# Side-chain changes in a helical minibinder against a Shewanella orphan protein

The site on this Shewanella orphan protein posed a mixed chemical problem. Its helices presented leucine, valine and methionine among many acidic and amide side chains, so a binder had to cover a nonpolar patch while accommodating the charged groups around it.

Target sequence: MKTLSAVITLSALMSFATFADESTLPPAPANDIAQLTEVCQQMASEDQVENAELKQYVLDCVNDQLTEMGYQTVKELN

Starting minibinder: SELRELRRELFEIGKALREDADEALRTGSEEDAEEVDRRYEELKRLLEEAKEKIEAAEEVEEEAERLYRMARFFVVLVRMIREAIAEVRRRLNQ

Backbone model:
């Protein structure tokens, strides 16, 4: 059984998201971006996102995660 | 705002569950996998509560969309990990 302290406390700390200068945040590792992209693409498929909107939907989805994780957002995805 | 705070809370719960699911996958522990399943069902209930709060809120659009995407992200992610855990357990039973 995992300890409650590992589950409870480490994630309470958020960076100062809205007013932080994004250029001071680290870039996300490429592996993390790839995993986020895969999940966001699965979401887009399940939500039946039109092809014309697909790129922006996935970008917004990935950047939502990057912001909460404390990373720089990205301008585009491959 | 109330929706923004809920979104941040959902992120922390989802992150913690993702970490537990990754550990269960790595160890192959049945006890850990059963705990992940239980907490996944709790996450799904929290998603339904989030939907209700979005519908009840008179605020619009951008924060509601972000909350919905956040909740959907973790439901999809954890489901994908649970499918991987099930495959590992199936291999071990052979």
């Amino acid at each position: 059984m995992k300890t409650l302290s590992a589950v409870i406390t480490l994630s309470a700390l958020m960076s100062f998201a809205t007013f932080a200068d994004e250029s001071t945040l680290p870039p996300a590792p490429a592996n993390d971006i790839a995993q986020l992209t895969e999940v966001c693409q699965q979401m887009a498929s399940e939500d039946q996102v039109e092809n014309a909107e697909l790129k922006q939907y996935v970008l917004d989805c990935v950047n939502d995660q990057l912001t909460e994780m404390g990373y720089q957002t990205v301008k585009e995805l491959n | 705002s109330e929706l923004r705070e809920l979104r941040r809370e959902l992120f922390e719960i989802g992150k913690a569950l993702r970490e537990d699911a990754d550990e269960a996958l790595r160890t192959g522990s049945e006890e850990d996998a059963e705990e992940v399943d239980r907490r996944y069902e709790e996450l799904k209930r929290l998603l339904e509560e989030a939907k209700e709060k979005i519908e009840a809120a008179e605020e619009v659009e951008e924060e509601a969309e972000r909350l919905y995407r956040m909740a959907r992200f973790f439901v999809v992610l954890v489901r994908m990990i649970r499918e991987a855990i099930a495959e590992v357990r199936r291999r071990l039973n052979q």

All structures were predicted, and every binding outcome was inferred from them without measurement.

In the starting model, binder helix 3 laid F73, V76, L77 and M80 across the target surface around V39, with M70 against target Q65 and E68. Binder R69 paired with target D64, R72 with E46 and D47, and R79 with E46. From binder helix 1, R7 paired with target E68, F11 rested against E68 and M69, and R18 hydrogen-bonded to Q35. Each mutant was compared with the parent sequence, the best design at that point.

## K44E and E52A

Binding was evaluated for K44E with E52A, which together were predicted to hurt it. Both positions lay in binder helix 2, and neither held a steady target contact before or after. Binder M70 lost its contact with target Q65, but the contacts offered no clear explanation. The mutant was discarded.

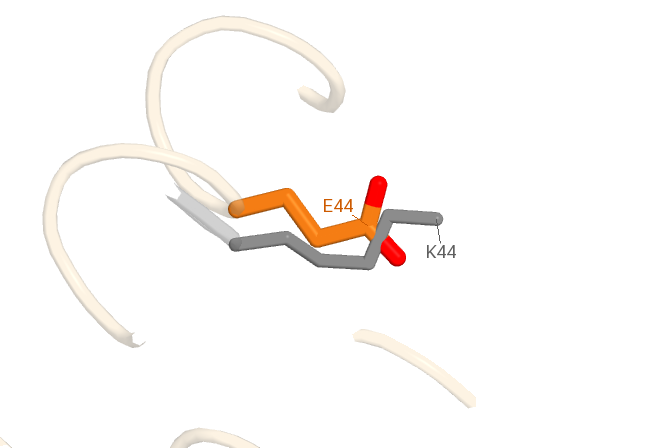
K44E, with the old binder overlaid on the new pose, the old side chain gray and the new one orange; target residues, blue in close-ups, are too distant to appear. Dashes in these pictures mark polar contacts in a single prediction; the text counts only contacts that most of the models share.

## F11L, E35R and K44E

The predicted consequence of F11L, E35R and K44E was strengthened binding. The smaller leucine kept the contact with target E68 but gave up M69, while the two helix 2 positions stayed off the interface. The pose shifted: binder D22 gained a hydrogen bond to target Q35, R66 a salt bridge to E68, and R72 a contact with M43. Binder M70 lost target Q65, and R72 lost E46. The new polar pairings may have supplied the gain, although no single change could be credited. All three were carried forward.

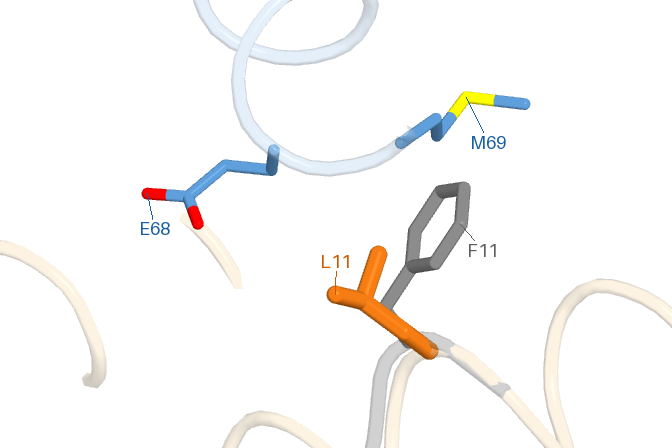
F11L beside target E68 and M69, with the old binder overlaid on the new pose.

## R7E

R7E was a large regression from the parent sequence in predicted binding. A salt bridge to target E68 was replaced by a close approach of like charges, and the resulting repulsion probably drove the loss. The pose shifted, and although binder R72 regained target E46, L11 lost E68, D22 lost Q35 and M80 lost Q42. R7 was retained.

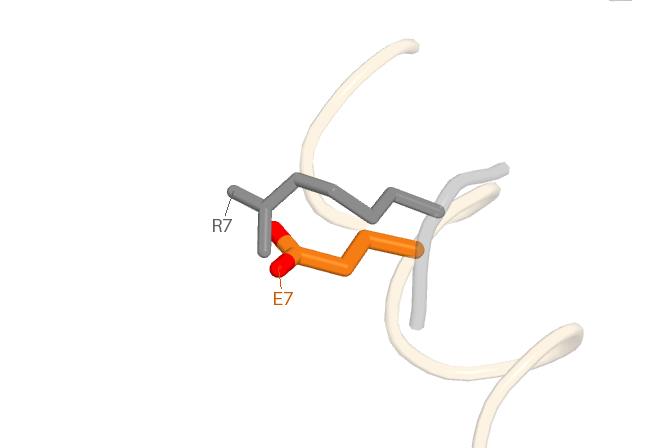
R7E, with the old binder overlaid on the new pose and no target residue near enough to draw.

## E5R and V88L

The computed effect of E5R with V88L on binding was favorable. Neither position, in binder helices 1 and 3 respectively, contacted the target steadily in either form. A more positive charge might have suited the acidic target, or leucine might have stabilized the helix, but the contacts supported neither idea directly. Both changes entered the parent sequence.

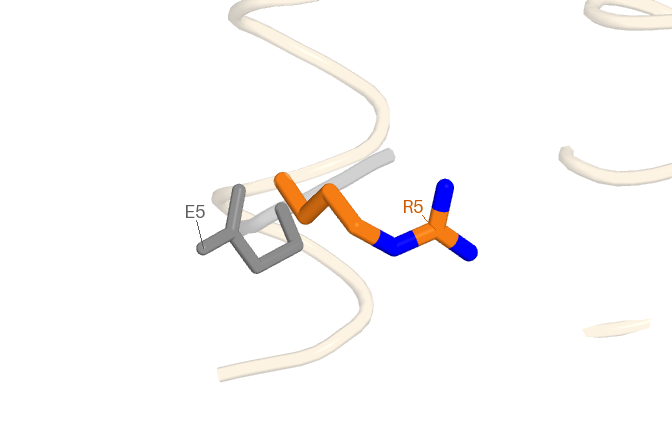
E5R, with no target residue near enough to draw.

## E49V

E49V yielded a binder predicted to be about equivalent to the parent sequence. This helix 2 position lay away from the target with either side chain, so removing a negative charge was apparently not enough in itself to help. The change was not adopted.

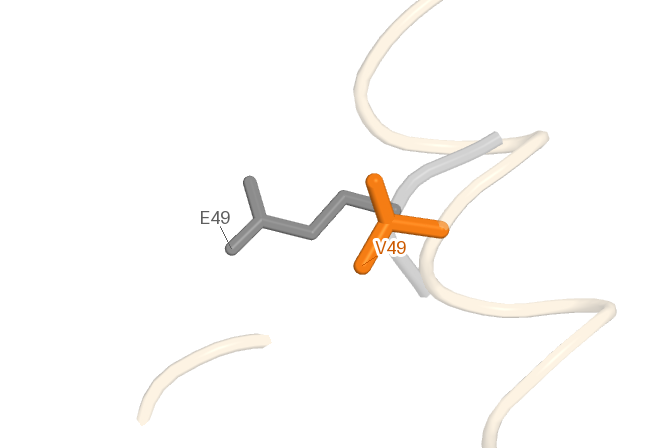
E49V, with no target residue within drawing range.

## V75D

Binding was evaluated for V75D, which hurt it in the prediction. Neither residue made a steady target contact, leaving the result unexplained at the interface. Aspartate is a poor helix former and may have unsettled binder helix 3, which carried most of the contacting residues. V75 was kept.

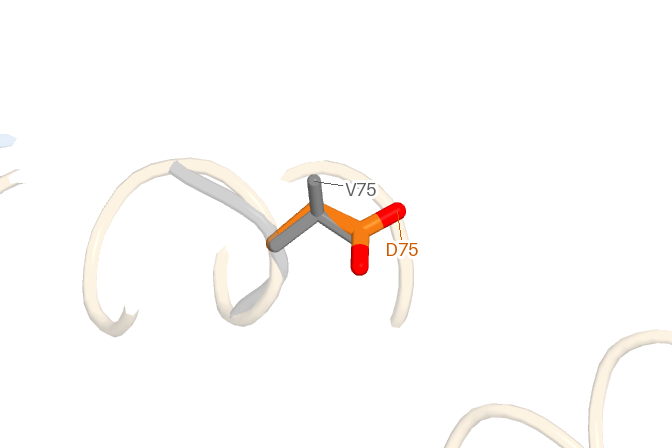
V75D, shown without target residues because none lies close enough.

## A71I

The modelled consequence of A71I was stronger binding. This helix 3 position had no steady target contact with either residue, but binder D22 gained a hydrogen bond to target N31. The larger nonpolar side chain may have acted indirectly, by improving packing within the binder. The mutant became the parent sequence.

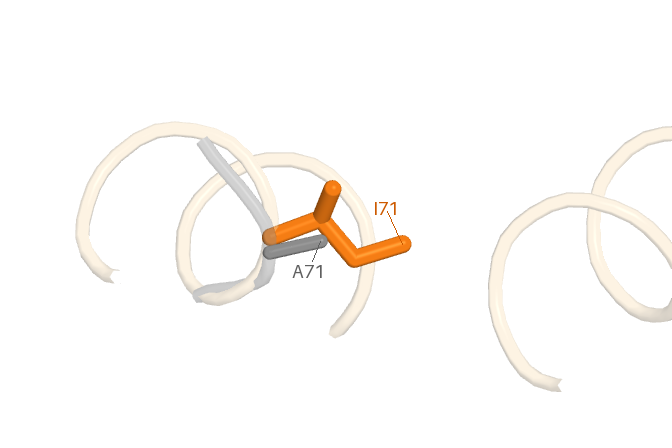
A71I, with no target residue close enough to appear.

## F73L, R79H and M80N

Together, F73L, R79H and M80N fell far below the parent sequence in predicted binding. Leucine at 73 still reached target L36, V39, M43 and Q65 but lost C40. H79 gave up the salt bridge to target E46, and N80 only grazed E38, V39 and Q42, which methionine had covered. Binder D22 also lost its hydrogen bonds to target N31 and Q35. Reduced nonpolar coverage and the missing charge pair were both plausible causes, and the mutant was dropped.

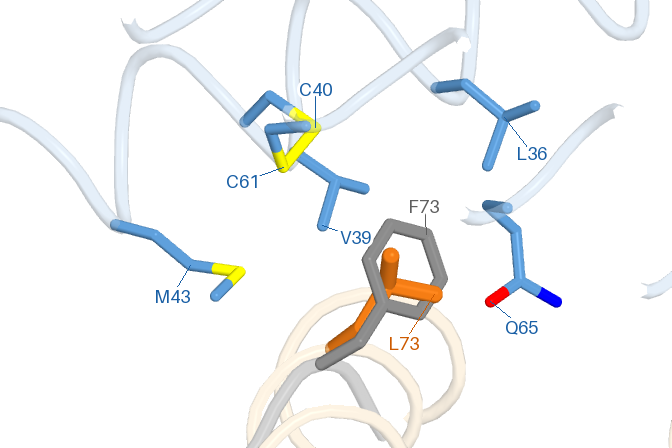
F73L among target L36, V39, C40, M43, C61 and Q65.

## D22S

The effect of D22S on predicted binding was roughly neutral. Serine at this helix 1 position kept the hydrogen bond to target Q35 and lost the one to N31. The N31 bond therefore seemed dispensable, making it a doubtful explanation for the gain from A71I. D22 remained in the parent sequence.

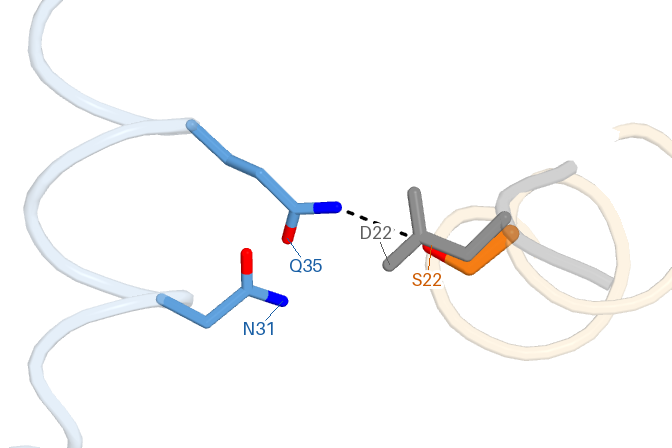
D22S beside target N31 and Q35.

## R66K, R69I and M80T

R66K, R69I and M80T yielded a much looser binder in the model. K66 maintained the salt bridge to target E68 and added a backbone hydrogen bond with Q65. I69 exchanged the salt bridge to target D64 for packing against M43 and Q65, while T80 left the E38, V39 and Q42 surface and merely brushed Q35.

In the shifted pose, binder L11 moved from target E68 to M69, Y68 met M43, R72 met V39, and R18 lost Q35. The added packing evidently did not offset the losses, and none of the changes was kept.

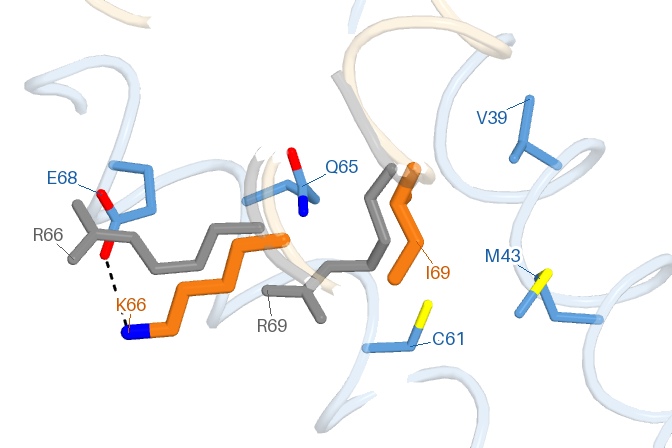
R69I and R66K with target V39, M43, C61, Q65 and E68, the old binder overlaid on the new pose.

## R69L

Binding was evaluated for R69L, which was predicted to weaken it. Leucine removed the salt bridge to target D64 and made no steady contact in its place. This isolated change suggested that the charge pair was useful, in agreement with the earlier mutant carrying R69I. Arginine was retained.

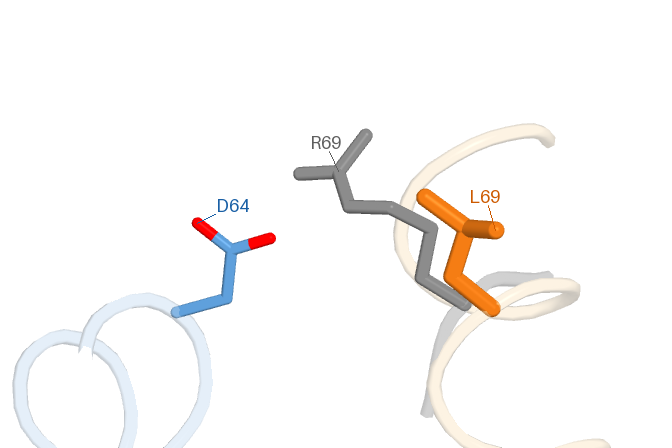
R69L near target D64.

## F73I and L77K

The expected consequence of F73I with L77K was greatly weakened binding. Isoleucine touched target M43, C61 and Q65 but no longer reached L36, V39 or C40. K77 scarcely met target V39, against which leucine had rested, and binder D22 lost both N31 and Q35. Uncovering the nonpolar patch and placing a charge beside it probably contributed, though the two changes were not separated. The parent sequence stood.

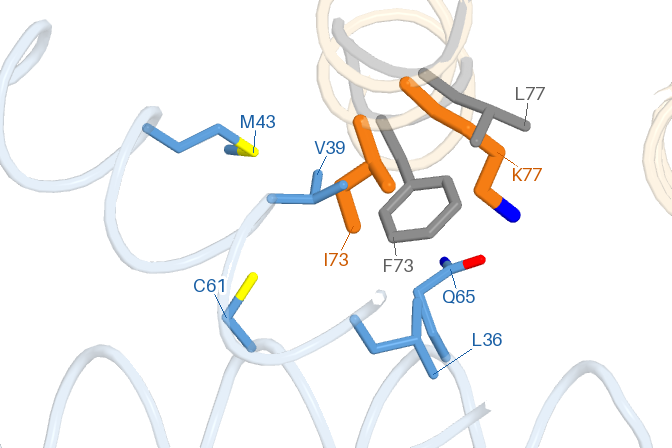
F73I and L77K with target L36, V39, M43, C61 and Q65, the old binder overlaid on the new pose.

## R66N

R66N was a large step back from the parent sequence in computed binding. The short, neutral asparagine made only marginal contact with target E68, and binder D22 lost its bond to target N31. Because D22S had tolerated losing that bond, the missing E68 salt bridge was the likelier cause. R66 was kept.

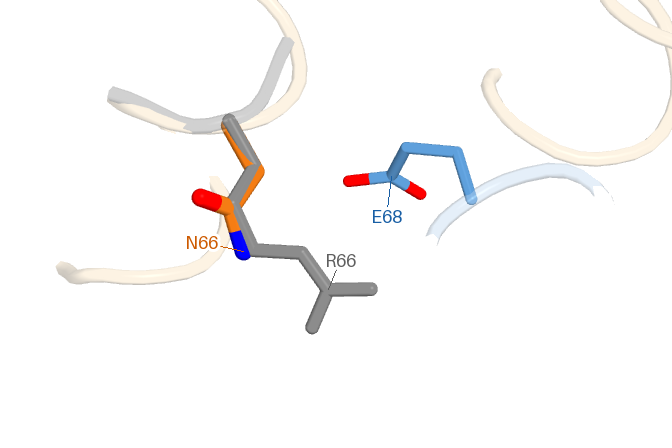
R66N near target E68.

## L11N, F73Y and R79E

The predicted effect of L11N, F73Y and R79E on binding was detrimental. N11 replaced packing against target E68 with a hydrogen bond to its backbone and a contact with M69. Y73 preserved the contacts of phenylalanine, whereas E79 put a like charge beside target E46. Binder R69 added packing against target D64, but R18 lost a salt bridge to D32 and D22 lost N31. Repulsion at position 79 was a plausible but unisolated cause. The mutant was set aside.

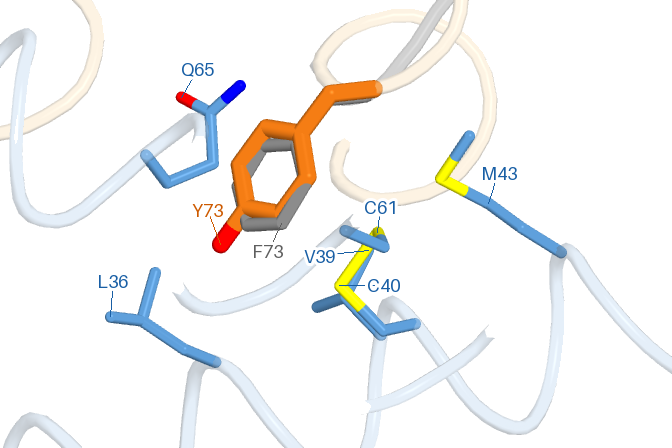
F73Y among target L36, V39, C40, M43, C61 and Q65.

## R66A and F73Y

R66A with F73Y yielded a binder predicted to be far looser. Tyrosine again kept the contacts of phenylalanine, but alanine hardly reached target E68. Binder R18 lost target D32, and D22 lost N31 and Q35. The resemblance to R66N pointed to the missing salt bridge, although a cost from the tyrosine hydroxyl could not be excluded. Neither change was adopted.

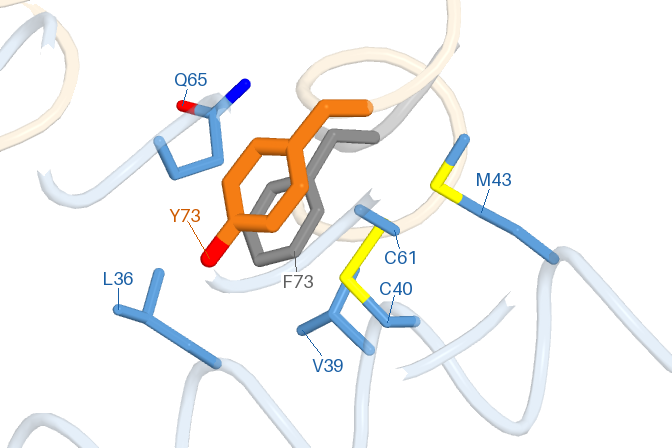
F73Y, from the mutant also carrying R66A, with target L36, V39, C40, M43, C61 and Q65.

## D22G, R66K and L77V

Binding was evaluated for D22G, R66K and L77V, which together hurt it severely in the prediction. Glycine lost the hydrogen bonds to target N31 and Q35, while V77 still touched V39. K66 made little contact with target E68, unlike in the earlier lysine mutant, suggesting that lysine was an unreliable substitute. Binder R18 also lost its D32 salt bridge and its packing against Q35. The causes could not be separated, and the parent sequence was retained.

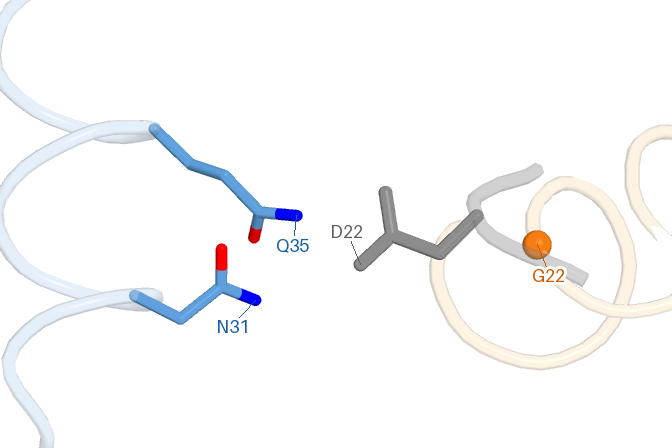
D22G near target N31 and Q35.

## The resulting design

The best design carried E5R, F11L, E35R, K44E, A71I and V88L. It had a confidently modelled interface and far better predicted binding than the start. Of these changed positions, only 11 contacted the target steadily.

Final sequence: SELRRLRRELLEIGKALREDADEALRTGSEEDAERVDRRYEELERLLEEAKEKIEAAEEVEEEAERLYRMIRFFVVLVRMIREAIAELRRRLNQ

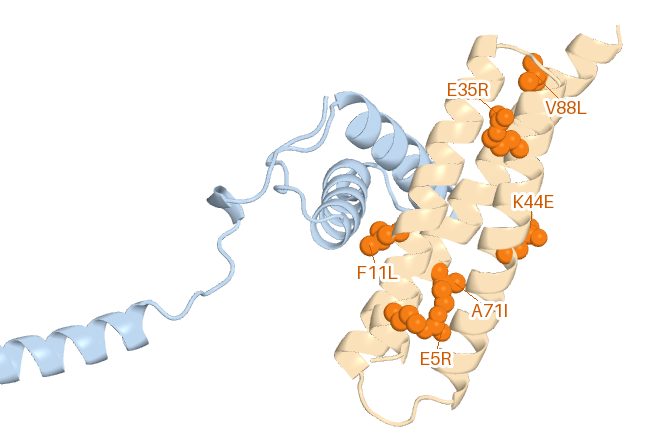
The whole final complex, with the target pale blue, the binder pale orange and side chains differing from the start as orange spheres.

## What the target wanted from a binder

The predictions favored a nonpolar face on binder helix 3, with F73 spanning target L36, V39, C40, M43 and Q65, supported by V76, L77 and M80. Mutants with smaller or more polar residues at 73, 77 or 80 all fared worse, though always with several changes at once.

Around this face, the predictions favored arginines opposite target acids. Single changes supported binder R7 and R66 against target E68, and R69 against D64. Evidence for R79 against E46 came only from combined changes, and the pairings of R72 with D47 and R18 with D32 were never tested directly. Binder position 22 accepted aspartate or serine as a hydrogen-bond partner for target Q35, and leucine at 11 sat against E68.

The models argued against acidic residues facing target E68 or E46, neutral replacements for R66 or R69, and aspartate at binder position 75. Positions off the interface also mattered, as the predicted gain from isoleucine at 71 showed.